Q: A phenylalanine at the end of a helix marks this site on the target, an AraC family transcriptional regulator from Mesorhizobium.

The target sequence is: MRRHDDPREPTSGTDATRQPTLNVKGGLSVRGARRVQEFLNENFSRKLALSEMAAVCGLSPYHFMRAFSKTFGAPPHQYVLDLRLDFAERLLLDRRMTIAEIAHLCGFSSQSHFTTMMKKYRGVTPLQARSGKLRREA

The starting nanobody is: QVQLVESGGGMVQPGGSLRLSCAASGFPVIWSRNSWVRRAPGKGPEWVSVIRPPGGRTSYADSVEGRFTISRDNAKNTLYLQMNSLKPEDTALYYCARLKYGDGKWELEYWGQGTQVTVSS

How do they meet?

A: The structures and outcomes here are all computational estimates, and none has been measured. With each chain numbered sequentially, not by an antibody scheme, the binder's Trp31 rests against that phenylalanine, Phe72. Binder Tyr101 lies along target Gly73 to Pro75, while binder Arg33, Arg52 and Arg57 meet acidic side chains. This design is the initial reference.

Q: What happens with P54T/S59R/G104Q?

A: Predicted affinity falls sharply. In the reference, CDR2's Pro54 and Ser59 lie against target Gln37 and Arg136 respectively, and CDR3's Gly104 grazes target Tyr121. The mutant cannot be placed reliably, so contacts do not explain the loss.

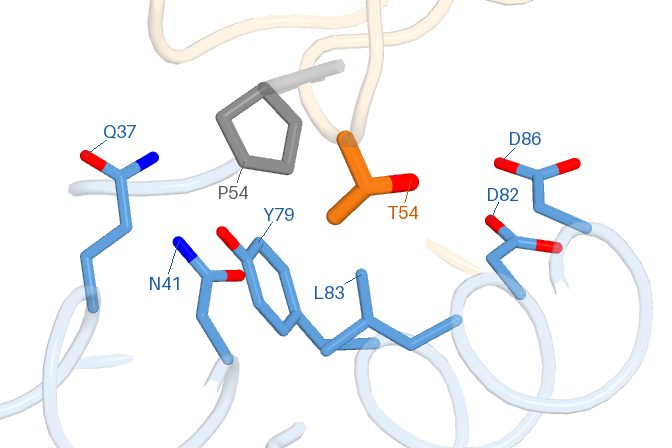
P54T is overlaid on the reference pose near target Gln37 and Tyr79, with the old side chain gray, the new one orange and target residues blue. Here and below, any dashes link polar atoms that lie close in one sampled model; a bond that most other predictions lack is treated as absent in the text.

Q: And W31L/V50S?

A: The modelled interaction gets much weaker. CDR1's Trp31 covers target Ala33, Thr71 and Phe72, whereas CDR2's Val50 only brushes target Glu137. Leucine may be a poor substitute for a broad ring, but the mutant's pose is uncertain and either edit could be responsible.

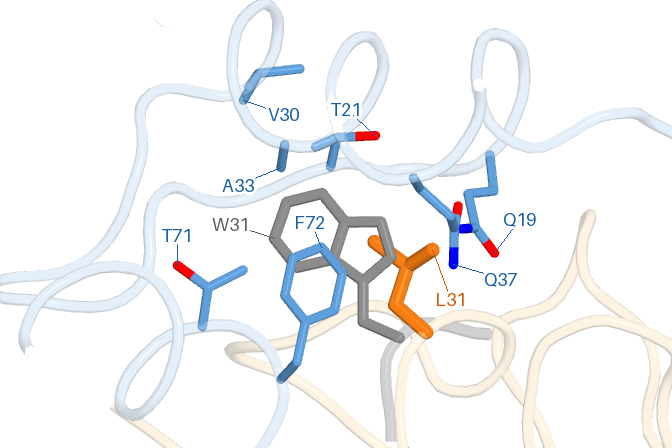
W31L is laid onto the reference pose beside target Ala33, Thr71 and Phe72.

Q: How does P53W/W106M fare?

A: It brings a large fall in predicted affinity. CDR2's Pro53 lightly touches target Tyr79 and Leu83, and CDR3's Trp106 leans on target Ala74. Added bulk or the loss of the CDR3 ring might hurt, though there is no dependable pose to check.

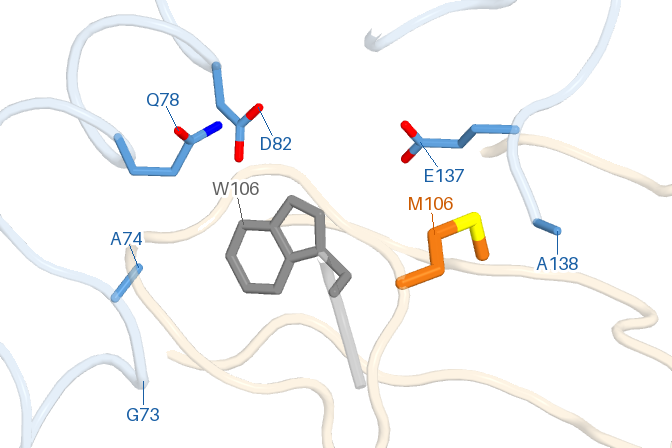
W106M appears on the reference pose near target Gly73, Ala74 and Gln78.

Q: What about R52Y/P54V, both in CDR2?

A: Predicted affinity drops steeply, leaving no credible pose. Binder Arg52 forms salt bridges with target Asp86, Glu89 and Glu137, which neutral tyrosine cannot reproduce. Replacing the proline beside target Gln37 may also contribute.

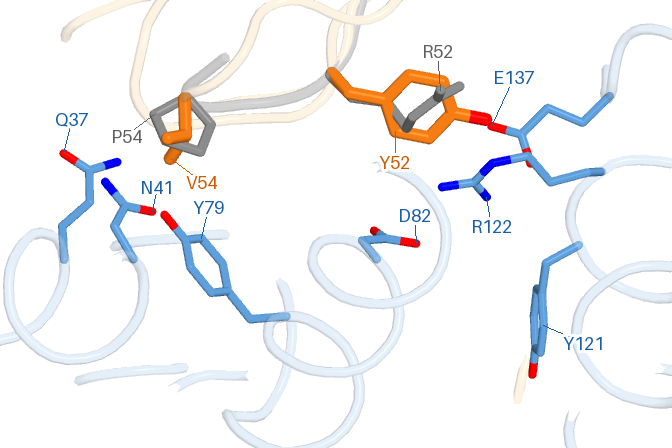
R52Y/P54V is superimposed on the reference pose with target Gln37, Arg122 and Glu137.

Q: What does P28Q/P54Q/G104D do?

A: The modelled interaction gets weaker. In CDR1, position 28 trades a faint contact with target Leu22 for one with Val30. Binder Gln54 stays against target Gln37 and adds hydrogen bonds to Asn41 and Tyr79, while binder Asp104 pairs with target Lys120. However, the pose shifts: binder Arg33 and Arg52 lose target Glu137, and binder Trp47 leaves target Ala138. Those losses may outweigh the new bonds.

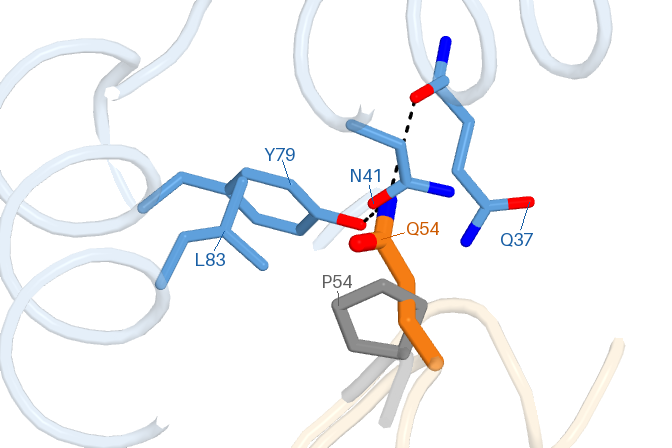
P54Q is shown near target Gln37, Asn41 and Tyr79, with the old binder laid onto the new pose.

Q: And V50I/Y101N?

A: Predicted affinity falls a long way. Binder Val50 contributes little contact, but CDR3's Tyr101 nestles against target Ala74, Pro75, Gln78 and Tyr121, hydrogen-bonding to Gln78, Tyr121 and, backbone to backbone, Gly73. Asparagine is probably too short to cover that surface, although the mutant's placement is unresolved.

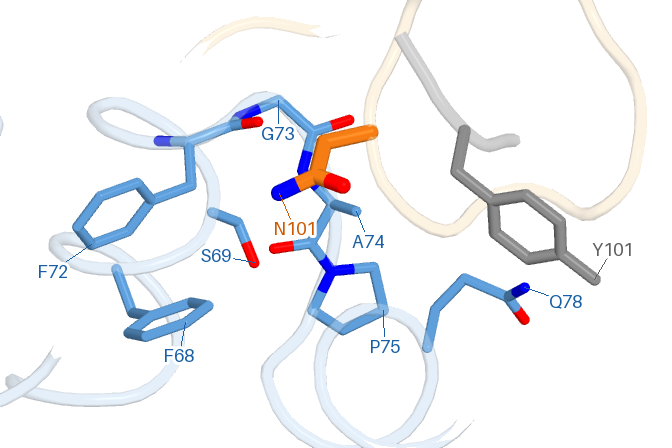
Y101N is overlaid on the reference pose beside target Gly73, Ala74 and Gln78.

Q: What comes of R98F/Y101L in CDR3?

A: A much weaker modelled interaction, with no trustworthy pose. Binder Arg98 donates hydrogen bonds to the backbone of target Lys70 and Thr71, which a phenylalanine side chain cannot do. Leucine meanwhile lacks Tyr101's ring and hydroxyl, so either loss could matter.

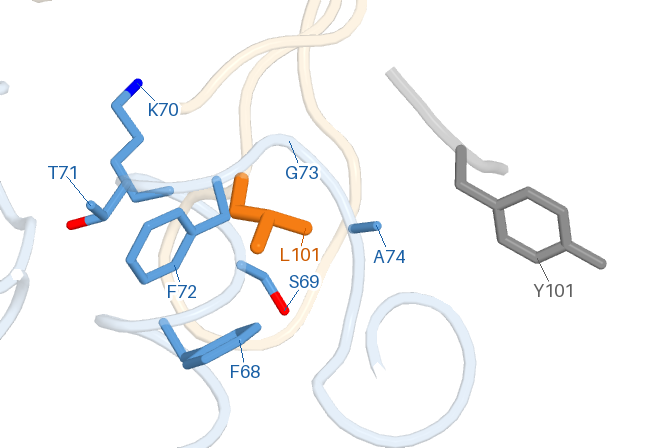
Y101L is placed on the reference pose near target Lys70, Thr71 and Gly73.

Q: How about W31F/R57S?

A: Predicted affinity rises, and this mutant becomes the reference. Binder Phe31 retains target Ala33, Thr71 and Phe72 and also reaches Val30, Arg34 and Gln37, suggesting that the smaller ring seats more snugly. In CDR2, Ser57 hydrogen-bonds to target Asp86, giving up arginine's salt bridge to Glu89.

As the pose shifts, binder Gly26 gains a backbone hydrogen bond with target Thr21, and binder Pro53 settles against target Tyr79. Binder Trp47, Arg52 and Tyr101 lose target Ala138, Glu89 and Pro75 respectively. Neither edit can take sole credit.

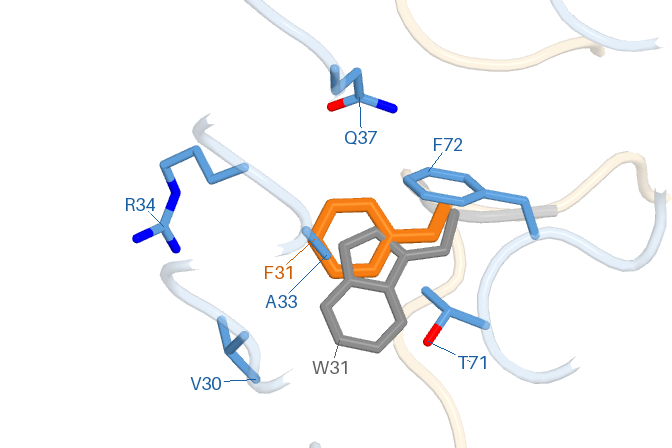
W31F is shown among target Ala33, Arg34 and Phe72, with the old binder laid onto the new pose.

Q: From there, what does F31Y/R52Y do?

A: The modelled interaction weakens greatly. Binder Tyr31 loses target Val30 and Arg34, and binder Tyr52 hydrogen-bonds to target Arg122 but forfeits the Glu137 salt bridge. The shifted binder gains contacts with target Arg90 and Gly73 and loses its Thr21 bond. Removing a like charge beside Arg122 apparently does not offset the losses.

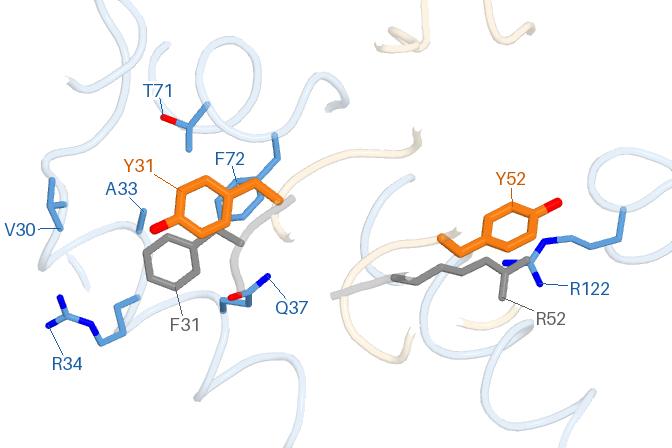
F31Y/R52Y is drawn with target Ala33, Phe72 and Arg122.

Q: And F31I/T58D?

A: Predicted affinity falls heavily, and no reliable pose emerges. Branched isoleucine may fit poorly where the flat ring meets target Ala33 and Phe72. CDR2's Thr58 has no consistent target contact, so the effect of a charge there is unclear.

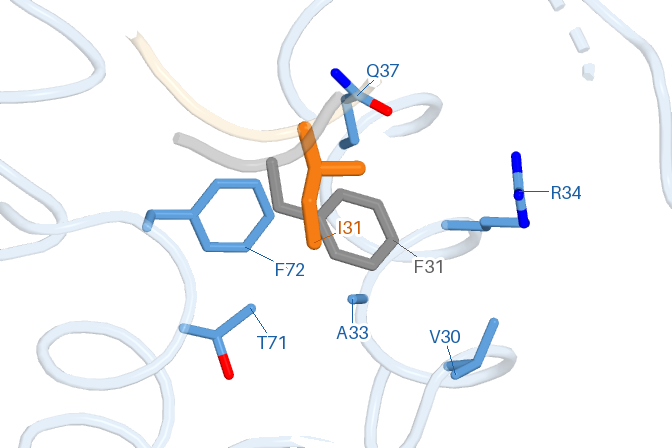
F31I appears beside target Ala33, Thr71 and Phe72.

Q: What happens with S57T/Y101L?

A: The modelled interaction becomes far weaker. Threonine keeps a hydroxyl that could still reach target Asp86, whereas leucine removes the aromatic surface facing target Gln78 and Tyr121. That makes Y101L the likelier cause, though the mutant's pose is too uncertain to confirm it.

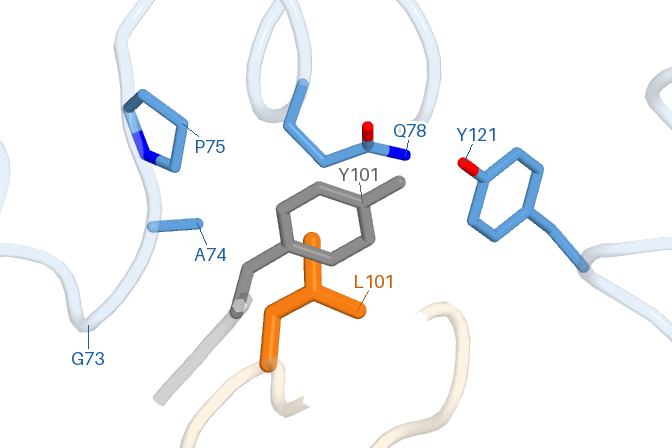
Y101L is shown with target Ala74, Gln78 and Tyr121.

Q: What about P28L/I30E/L108A?

A: The modelled interaction gets stronger, and all three edits enter the reference. In CDR1, Leu28 rests on target Val30, where proline lay against target Leu22. Binder Glu30 forms a salt bridge with target Arg34, replacing a backbone hydrogen bond to Gln37. CDR3's position 108 loses a glancing contact with target Pro7. The pose moves, returning binder Trp47 to target Ala138 and breaking the bond to target Thr21. Matching both a hydrophobic patch and a positive charge plausibly explains the gain.

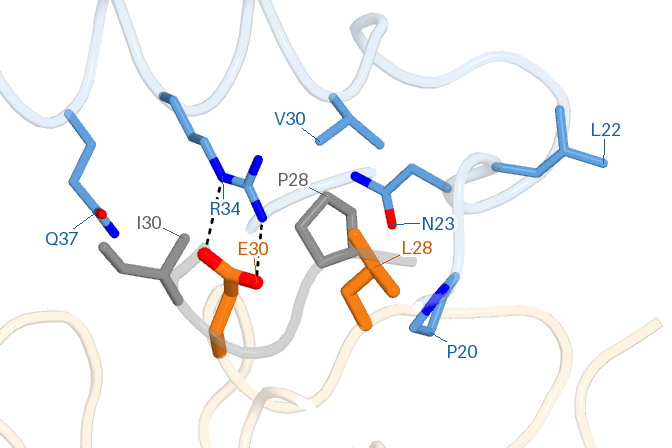
P28L/I30E is drawn beside target Leu22, Val30 and Arg34.

Q: How does F31L/R52E/Y110R compare?

A: Predicted affinity plunges, and the binder cannot be positioned with confidence. Leu31 removes the ring facing target Phe72, and Glu52 reverses a charge that paired with target Glu137. Both are plausible causes, while CDR3's Tyr110 has no lasting contact to lose.

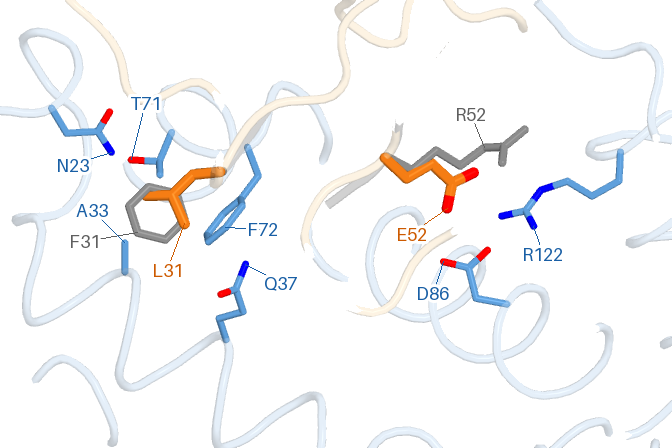
F31L/R52E is overlaid on the reference pose near target Phe72, Asp86 and Arg122.

Q: And L28Y/F31Y?

A: Predicted affinity falls. Binder Tyr28 spans target Leu22 and Val30, but in the shifted pose target Arg34 loses both its contact with binder position 31 and its salt bridge with binder Glu30. That may cost more than the larger side chain at 28 adds.

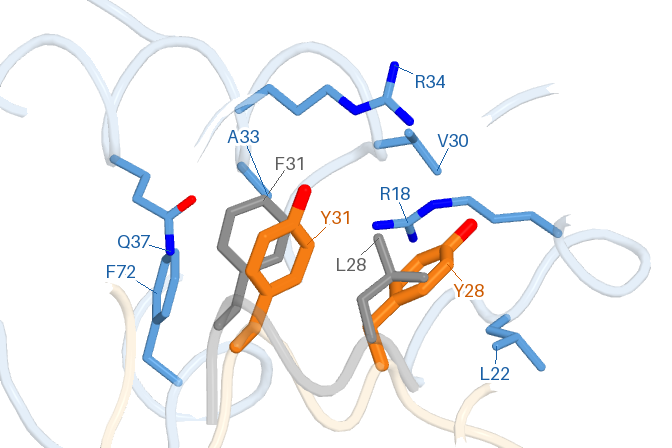
L28Y/F31Y appears with target Leu22, Val30 and Arg34.

Q: What does E30R/F31Y give?

A: A weaker modelled interaction. Binder Arg30 cannot form the salt bridge with target Arg34 and merely skims Gln37, although binder Tyr31 hydrogen-bonds to Arg34's backbone. The binder shifts, gaining a backbone bond to target Leu22 and a salt bridge to Arg136 but losing packing against Val30 and Ala138. The charge reversal probably hurts, but its effect cannot be separated from tyrosine's.

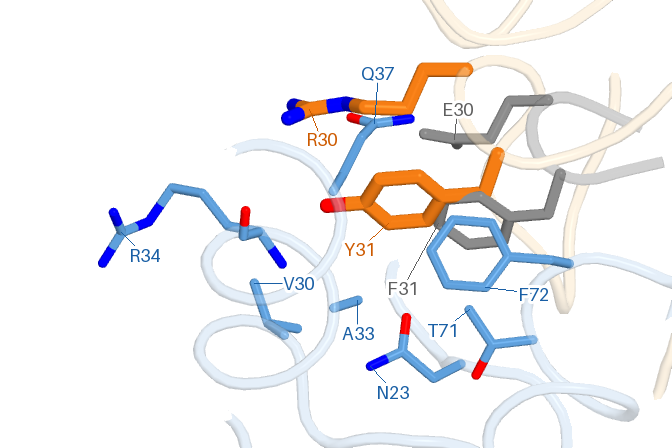
E30R/F31Y is shown near target Arg34, Gln37 and Phe72.

Q: How about F31W/Y110W?

A: Predicted affinity goes down. Binder Trp31 picks up target Val30 but loses Gln37, and binder Leu28 slips off Val30 as the pose changes. Neither residue at binder position 110 steadily engages the target, which suggests, without isolating it, that phenylalanine suits position 31 better.

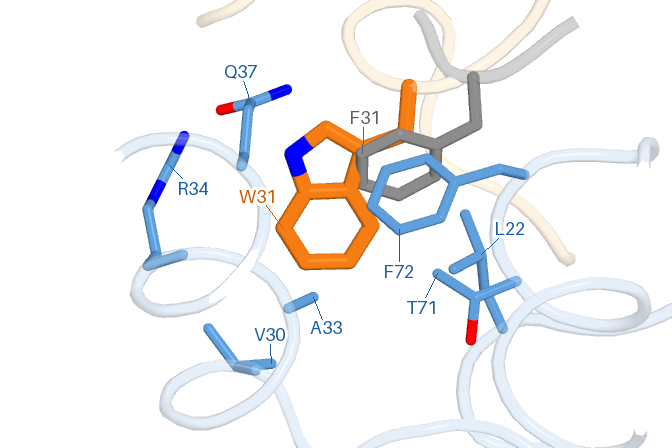
F31W is drawn among target Val30, Gln37 and Phe72.

Q: What happens with N34L/P54G?

A: Predicted affinity rises, making this mutant the reference. Binder Gly54 only brushes target Gln37 and Tyr79, where proline pressed against Gln37 and Leu83, but the pose adjusts and binder Pro53 reaches target Phe72. Glycine may give the loop freedom to settle. CDR1's position 34 has no persistent target contact before or after, though it could act indirectly.

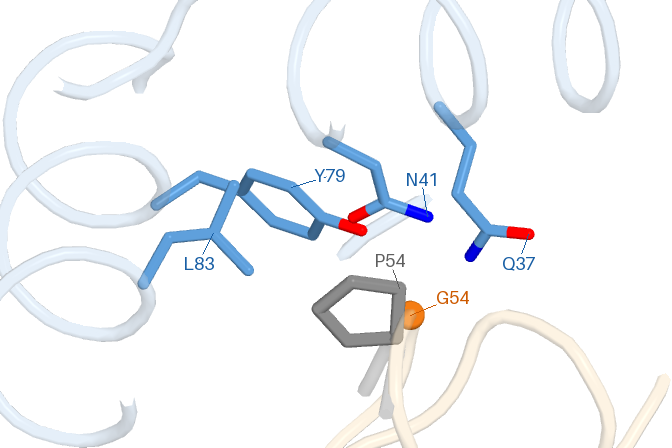
P54G is shown near target Gln37, Tyr79 and Leu83, with the old binder laid onto the new pose.

Q: Which design is best overall?

A: This one, carrying P28L/I30E/W31F/N34L/P54G/R57S/L108A. Its predicted affinity is far above the starting design's, and its interface is modelled with confidence.

Its sequence is: QVQLVESGGGMVQPGGSLRLSCAASGFLVEFSRLSWVRRAPGKGPEWVSVIRPGGGSTSYADSVEGRFTISRDNAKNTLYLQMNSLKPEDTALYYCARLKYGDGKWEAEYWGQGTQVTVSS

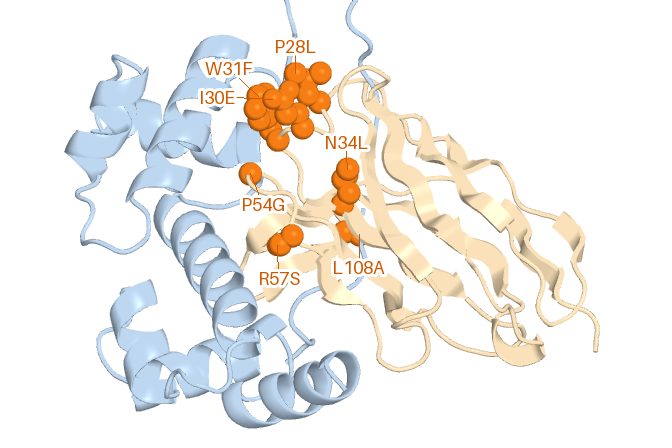
The whole final complex has the target in pale blue and the binder in pale orange, with side chains that differ from the start as orange spheres.

Q: What does this target want from a binder?

A: Edits always come in groups here, so preferences at single positions are inferences. The predictions favor two aromatic anchors on the binder: Phe31 between the target's Val30 to Gln37 helix and Phe72, and Tyr101 against target Gln78 and Tyr121.

In CDR1 they favor hydrophobic Leu28 beside target Leu22 and Val30, and acidic Glu30 opposite target Arg34. In CDR2 they favor flexible Gly54 next to Pro53, which meets target Phe72 and Tyr79, and small, polar Ser57 facing target Asp86.

The best design also keeps binder Arg33 paired with target Asp82, binder Arg98 bonded to the target backbone, and binder Trp106 on target Ala74. Binder Arg52 stays too, although its final contact with like-charged target Arg122 does not explain why.

The predictions disfavor mutants that put leucine, isoleucine or tyrosine at binder position 31, reverse the charge at 30, or replace Arg52 or Tyr101. They also argue against adding polar bonds at the expense of existing salt bridges and packing.